The target is the YubB ferredoxin-like domain-containing protein from the Terrabacteria group: MGYYVRIEETASNFKIKKENFERGYEIVCDLNRHDYLKHGGKFGGDPTPKPADSKSCAGNPDVWFSWMPWNYDELCGNLVEVLEMVGFGVEFDDAGNISGLSYDDKTGCEETFLNALKPVIEEGSYLTWAGEEGGEWGMVF

The starting nanobody, numbered sequentially along the chain: EVQLVESGGGVVQPGGSLRLSCVASRISIRFRNFAWYRQTPGNQRDWLATINFFGFTDYADSVKGRFTVSRDNAKNTVYLQMNSLRPEDTALYYCRDMRGRYWGQGTLVTVSS

This is the structural model for those sequences.
């Protein structure tokens, strides 16, 4: 059992320019080195088979971000795949920029990943969130 | 809004086969784990099969060897192939994203005899 949160898409404005996707991917891969930010636990369990020969340089097989495989930096090849693995739906504009995010899942590591990505999120972006019990809150970038 | 839509149910004779589909929208299934359940009136949903995002599967004893779960990430779809159907397989069938809270509306399978 877990607590559900969602993005209020019509009350949000979010952008990551396509030219920053590689930098964003590097940021979220490096994030996997920061064990002190990981609050993995009983929720969802470990979703990853324990590979015999992992090539992850950043991951720690003993601790992981909630809902994320411990070696997500090995399993994902780009920023969009990491965002999808965190639980985001990713929307694009005609130029190929990320122009919106959707989320409607159990809470996990979404805020940790978004906070790490601030350097590549367009200044003035914001996301409005709602909890399943009716609370609302925002993130500003 | 995230949706899971089951289809492929129908009426078949004992010993027949059906393939159920579960199409996801607004999320990619690529890194998600799915399960199939079934339900008869007045009962809890019974777990049948699970598939993880690597494609590894597990089955309830009651369907092992007869049912096969699979996925096609390009079509954003999870499947349940049901062979050697029996009257006791008559039920409403649901797919579930193991992380999300949403169930589909289900698809009805009737095995008539």
């Amino acid at each position: 059992m877990g607590y559900y949160v969602r993005i209020e898409e019509t009350a949000s404005n979010f952008k990551i320019k396509k030219e920053n996707f590689e930098r964003g991917y590097e940021i979220v891969c490096d994030l996997n080195r920061h064990d002190y930010l990981k609050h993995g636990g009983k929720f969802g369990g470990d979703p990853t088979p324990k590979p015999a020969d992992s090539k992850s340089c950043a991951g720690n097989p003993d601790v992981w971000f909630s809902w994320m495989p411990w070696n997500y930096d090995e399993l994902c090849g780009n920023l969009v795949e990491v965002l999808e693995m965190v639980g985001f739906g990713v929307e694009f504009d005609d130029a190929g920029n990320i122009s919106g995010l959707s989320y409607d899942d159990k809470t996990g590591c979404e805020e940790t990943f978004l906070n790490a990505l601030k350097p590549v999120i367009e200044e003035g972006s914001y996301l409005t969130w709602a909890g399943e019990e009716g609370g609302e809150w925002g993130m500003v970038f | 809004e995230v949706q899971l839509v089951e289809s492929g149910g129908g009426v078949v004779q004992p010993g027949g086969s059906l393939r159920l589909s579960c199409v996801a929208s607004r999320i990619s299934i690529r890194f998600r784990n799915f399960a199939w359940y079934r339900q008869t009136p007045g009962n809890q949903r019974d777990w049948l099969a699970t598939i993880n995002f690597f494609g590894f599967t597990d089955y309830a004893d009651s369907v092992k060897g007869r049912f096969t779960v699979s996925r096609d990430n390009a079509k954003n779809t999870v499947y349940l192939q049901m062979n050697s159907l029996r009257p006791e397989d008559t039920a409403l069938y649901y797919c579930r994203d193991m992380r999300g809270r949403y169930w589909g509306q289900g698809t009805l399978v009737t095995v008539s005899s």

All structures and binding effects here are computed predictions, with no experimental measurement behind them.

## Candidate 1

Once F54->Y + R99->H + R101->G is made, the predicted interaction is severely undermined. In the starting design, F54 in CDR2 rests against target L75. In CDR3, R99 lies on target W67 and hydrogen-bonds to Y103 and the V86 backbone, while R101 touches target Y4 and pairs with D104. The mutant cannot be placed reliably, and no single mutation can be blamed.

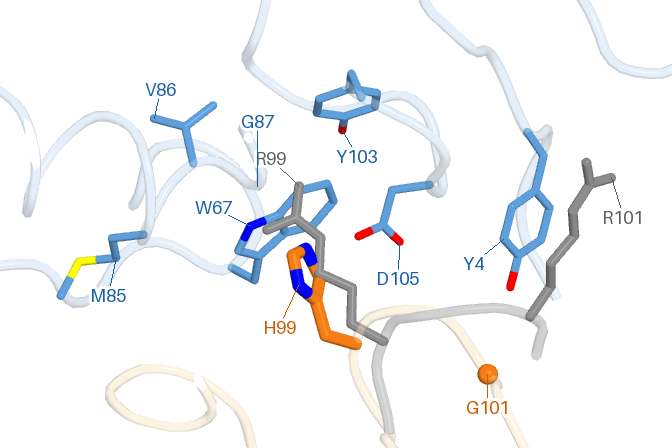
R99->H and R101->G near target Y4, W67, V86 and Y103, with old side chains gray, new ones orange and target residues blue. Here and below, any dashes link polar atoms that lie close in one sampled model; the text follows the consensus of the predictions, so the two can differ.

## Candidate 2

For F31->W + G100->N + Y102->R, the predicted effect on binding is favorable. In CDR1, F31 covers target C76, E81 and M85; the larger indole also reaches L75 and E84 and hydrogen-bonds to the E81 backbone. In CDR3, N100 adds a hydrogen bond to target D105 where glycine made little contact, and R102 replaces tyrosine's hydrogen bond to target D104 with a salt bridge. Any of these could contribute, and all three enter the working design.

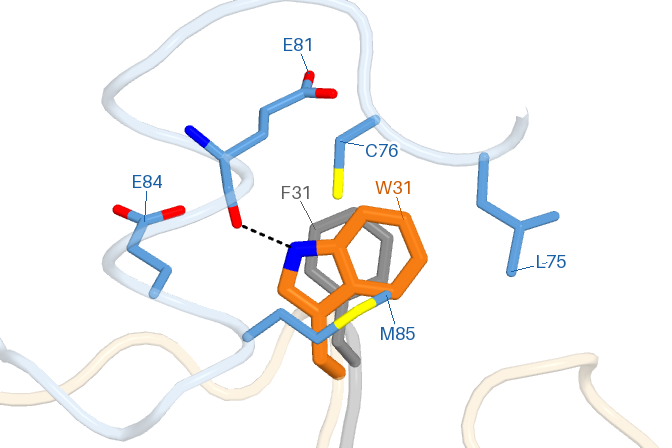
F31->W beside target L75, C76, E81, E84 and M85.

## Candidate 3

With R26->I + R32->Q + F54->I included, the binder is expected to fall far short of the working design. In CDR1, R26 pairs with target E9 and E91, and R32 with D105. Neutral replacements cannot make those salt bridges, and isoleucine also removes the ring lying on target L75. No convincing binding mode emerges.

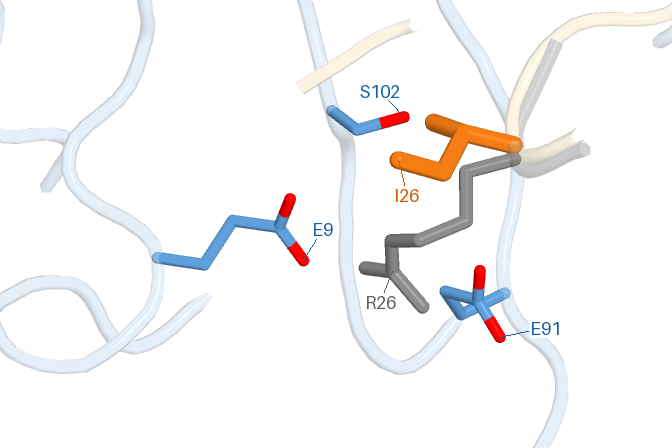
R26->I, laid onto the earlier pose, near target E9, E91 and S102.

## Candidate 4

Versus the working design, S28->N is predicted to bind worse. This CDR1 serine sits against target helix residue E84, and asparagine adds a hydrogen bond to it. Elsewhere, binder W31 loses its packing on E81 and binder R99 trades partners. The mixed changes do not clearly explain the decline, and serine stays.

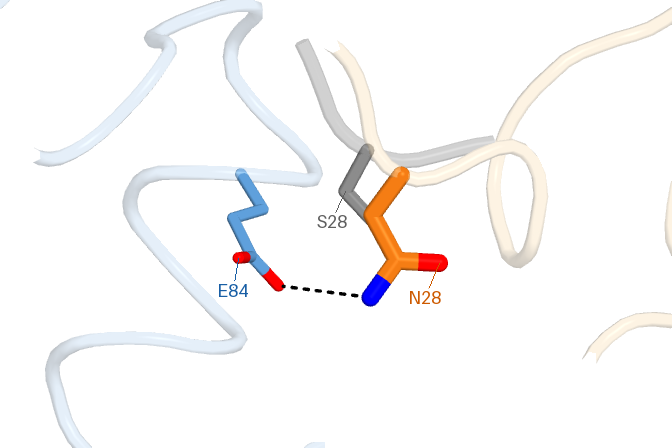
S28->N beside target E84.

## Candidate 5

The bottom line on R99->L + N100->T is much poorer predicted binding. Leucine could offer target W67 a hydrophobic surface, but cannot supply R99's hydrogen bonds to the M85 and V86 backbone. The shorter threonine may not reach target D105 as N100 does. These are inferences, since the model finds no dependable placement.

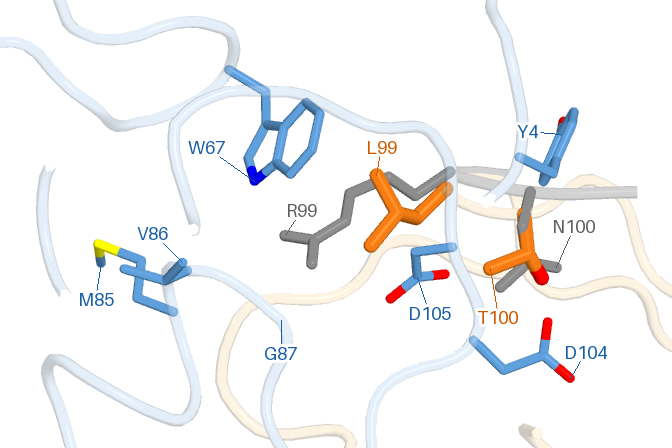
R99->L and N100->T, laid onto the earlier pose, near target W67, M85, V86 and D105.

## Candidate 6

It seems from the prediction that R26->L binds less strongly than the working design. The salt bridges to target E9 and E91 disappear, along with a backbone hydrogen bond to target S102. Leucine only grazes target G89 and S102, and the binder shifts. This acidic patch appears to prefer a positive partner.

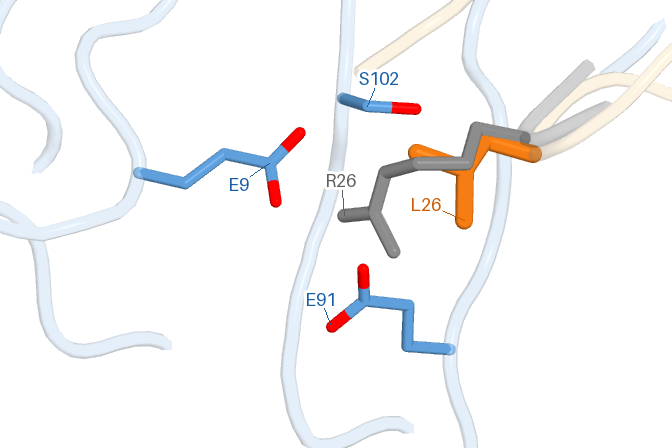
R26->L near target E9, E91 and S102.

## Candidate 7

Once S28->H + R99->L + R101->K is introduced, the modelled interaction is greatly weakened. Histidine brings bulk beside target E84, and lysine keeps the charge with which R101 now pairs with target E132. The complex is too uncertain to read, but the loss of R99, shared with candidates 1 and 5, is a reasonable suspect.

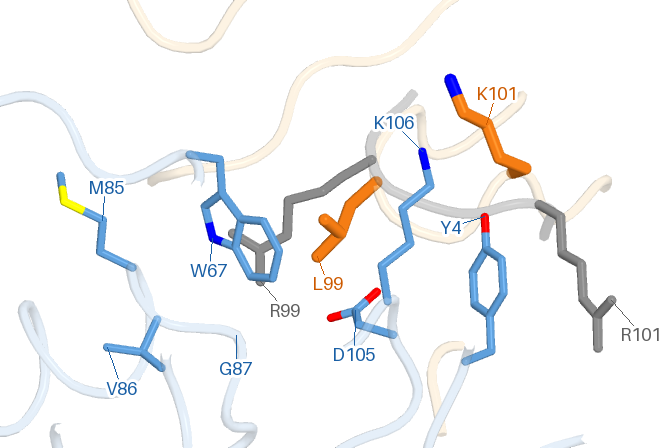
R99->L and R101->K, laid onto the earlier pose, near target Y4, W67, M85 and V86.

## Candidate 8

For R26->N + S28->A + R99->V, the prediction is strongly unfavorable. Asparagine removes the charge facing target E9 and E91, alanine drops the hydroxyl beside E84, and valine has neither the reach nor the donors for the M85 and V86 backbone. No reliable complex is obtained.

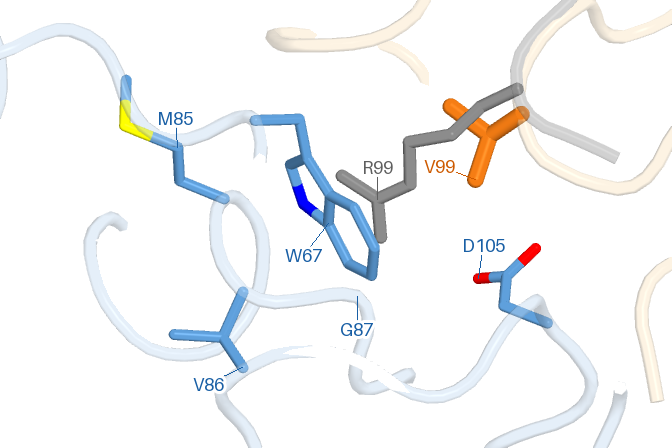
R99->V, laid onto the earlier pose, near target W67, M85 and V86.

## Candidate 9

As long as it carries R99->N, the binder is predicted to trail the working design badly. This mutation alone leaves the binding mode unresolved. Asparagine can donate hydrogen bonds, so polarity is apparently not enough. Arginine's length and charged guanidinium probably let it lie on target W67 while reaching the carbonyls of M85 and V86 at the helix end.

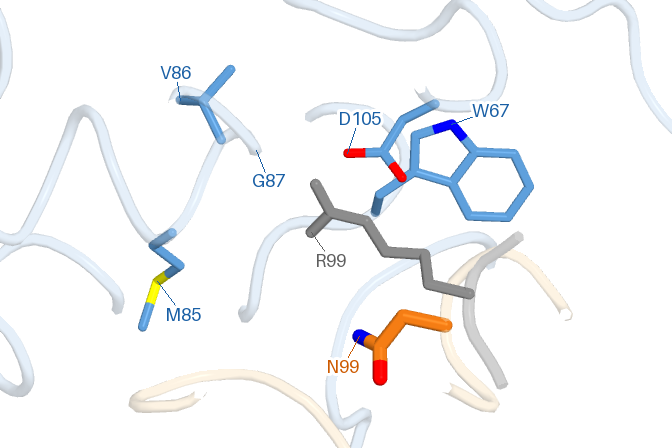
R99->N near target W67, M85 and V86.

## Candidate 10

Compared with the working design, S28->N + R101->G binds better in the prediction. N28 rests on target E84, much as serine does. G101 gives up the salt bridge to target E132 and most contact with Y4, yet binder R99 gains packing on D105 and hydrogen bonds to Y103 and the K106 backbone, while releasing the M85 backbone. Since S28->N alone is unfavorable, glycine probably makes the difference, perhaps by letting CDR3 settle. Both mutations are kept.

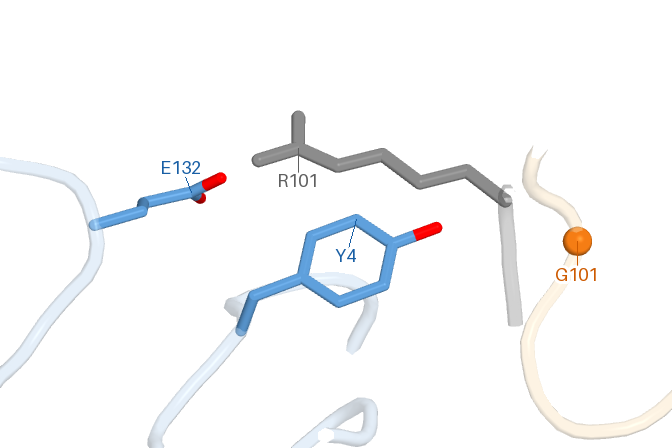
R101->G near target Y4 and E132.

## Candidate 11

The upshot of F34->I is improved predicted binding. Neither side chain at this CDR1 position makes lasting contact with the target, so the effect is presumably indirect, perhaps through packing beneath the loops. Binder R99 regains the target M85 backbone and forms a salt bridge with D105, although its bond to K106 and binder W31's bond to the E81 backbone go. I34 joins the working design.

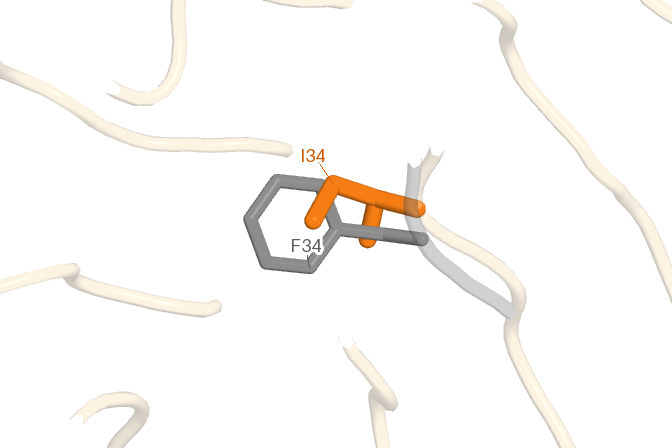
F34->I, with no target residue close enough to draw.

## Candidate 12

The F53->L + F56->G variant seems, in the model, to bind more strongly than the working design. In CDR2, F53 lies against target P69 and L75, whereas leucine only brushes P69 and M85. Position 56 has no persistent target contact before or after. The contacts do not explain the gain, and both mutations are carried forward.

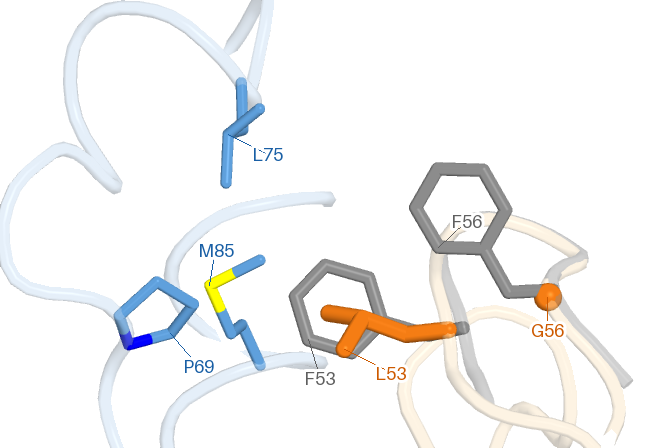
F53->L and F56->G near target P69, L75 and M85.

## Candidate 13

Once N100->S is made, the predicted interaction is much weaker. By now N100 lies against target D105 and hydrogen-bonds to it and to the D104 backbone. Serine retains only the main-chain bond to target Y4, and binder E1 also lets go of D104. The short hydroxyl side chain apparently cannot span what the amide does.

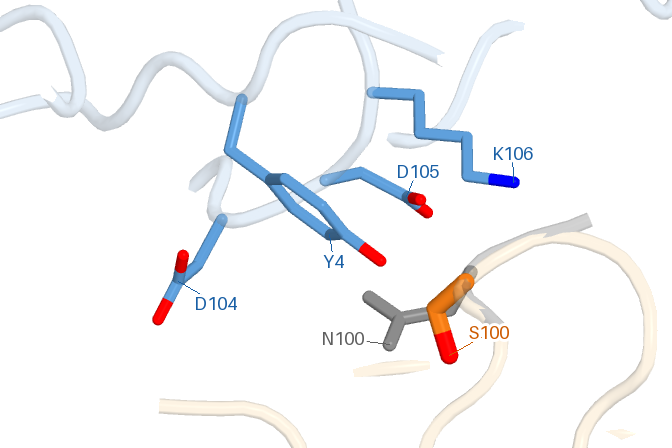
N100->S near target Y4, D104 and D105.

## Candidate 14

For R26->Q + R99->Y + N100->R, the computed effect is highly unfavorable. Q26 loses the salt bridge to target E9, and Y99 keeps only the packing on W67. The binder shifts, and R100 takes over much of R99's role, contacting target W67, D105 and the M85 and V86 backbone. That site seems to attract arginine, but supplying it from the next position does not rescue this combination.

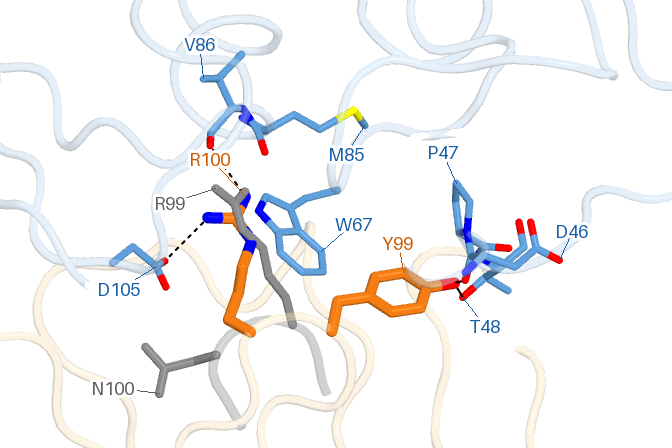
N100->R and R99->Y, with the old binder laid onto the new pose, near target W67, M85, V86 and D105.

## Candidate 15

With N28->P + W31->L + N100->M in place, the binder is expected to underperform the working design by a wide margin. N28 and W31 both hydrogen-bond to target E84 at this stage, which neither replacement side chain can do. Leucine also offers the target helices less surface, and methionine lacks N100's amide for target D104 and D105. The placement is too uncertain to separate these effects.

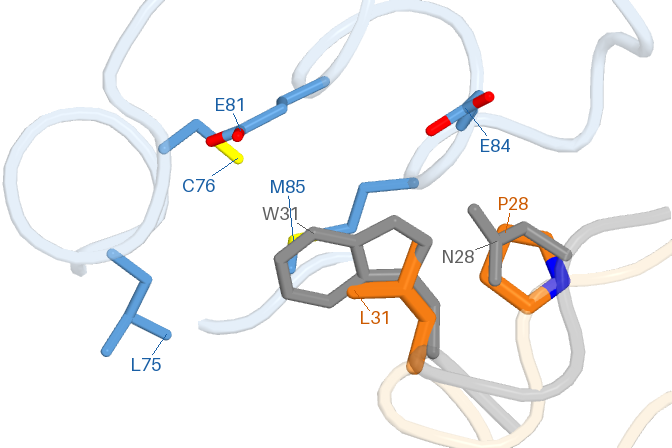
W31->L and N28->P near target C76, E81, E84 and M85.

## Candidate 16

Against the current working design, R99->N is again predicted to bind far worse. This time the complex can be read: N99 only skims target W67, and the bonds to M85, V86, Y103 and D105 are gone. Neighboring N100 also loses the target D104 backbone, suggesting that R99 helps position the loop.

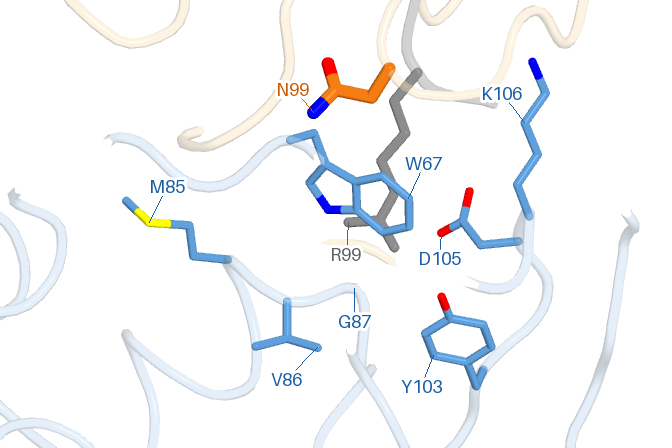
R99->N near target W67, M85, V86, Y103 and D105.

## Candidate 17

The verdict on R26->Y + W31->Q + R99->S is far poorer predicted binding. Tyrosine cannot form the salt bridge to target E9, glutamine lacks the broad ring covering C76 and M85, and serine is too short for R99's network. The model settles on no trustworthy arrangement.

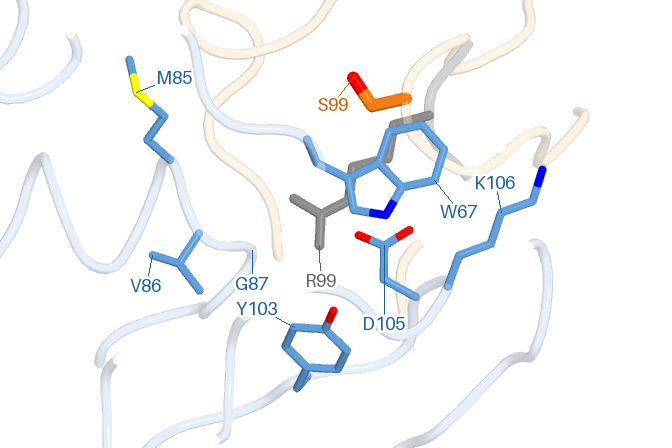
R99->S, laid onto the earlier pose, near target W67, M85, V86, Y103 and D105.

## What the target wants

The best design is candidate 12, which carries S28->N + F31->W + F34->I + F53->L + F56->G + G100->N + R101->G + Y102->R. It is predicted to bind far better than the start, with a confidently modelled interface.

Its sequence is: EVQLVESGGGVVQPGGSLRLSCVASRINIRWRNIAWYRQTPGNQRDWLATINLFGGTDYADSVKGRFTVSRDNAKNTVYLQMNSLRPEDTALYYCRDMRNGRWGQGTLVTVSS

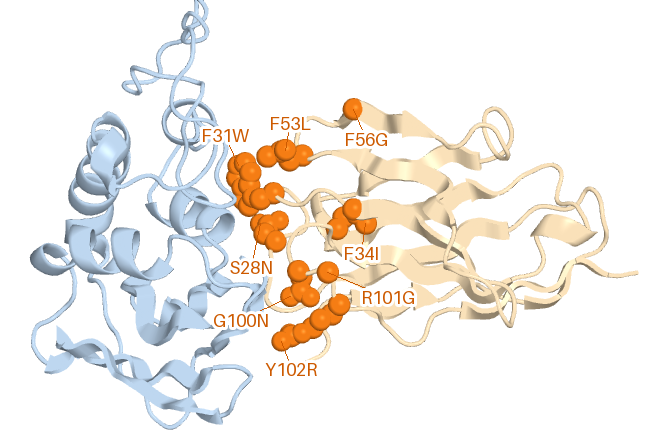
The whole final complex, with the target pale blue, the binder pale orange and side chains that differ from the start as orange spheres.

The predictions favor arginine at binder position 99 above all, lying on target W67 and bonding to Y103, D105 and the M85 and V86 backbone. Beside it they favor asparagine at 100, whose amide suits target D104 and D105. The target's acidic surface is also met by binder R26 at E9, R32 at D105 and R102 at D104, though only R26 is tested alone.

On the target helices, the favored designs place a broad aromatic, W31, over C76, E81, E84 and M85, with binder F54 on L75; neither is tested in isolation. Smaller residues appear to suit binder positions 34, 53, 56 and 101, where they make little or no contact.

The predictions argue against replacing R99, shortening N100 to serine or putting a hydrophobic residue at 26. They also caution against counting every added bond as a gain: N28 alone adds one and fares worse, while the design improves when it arrives with G101, despite a lost salt bridge.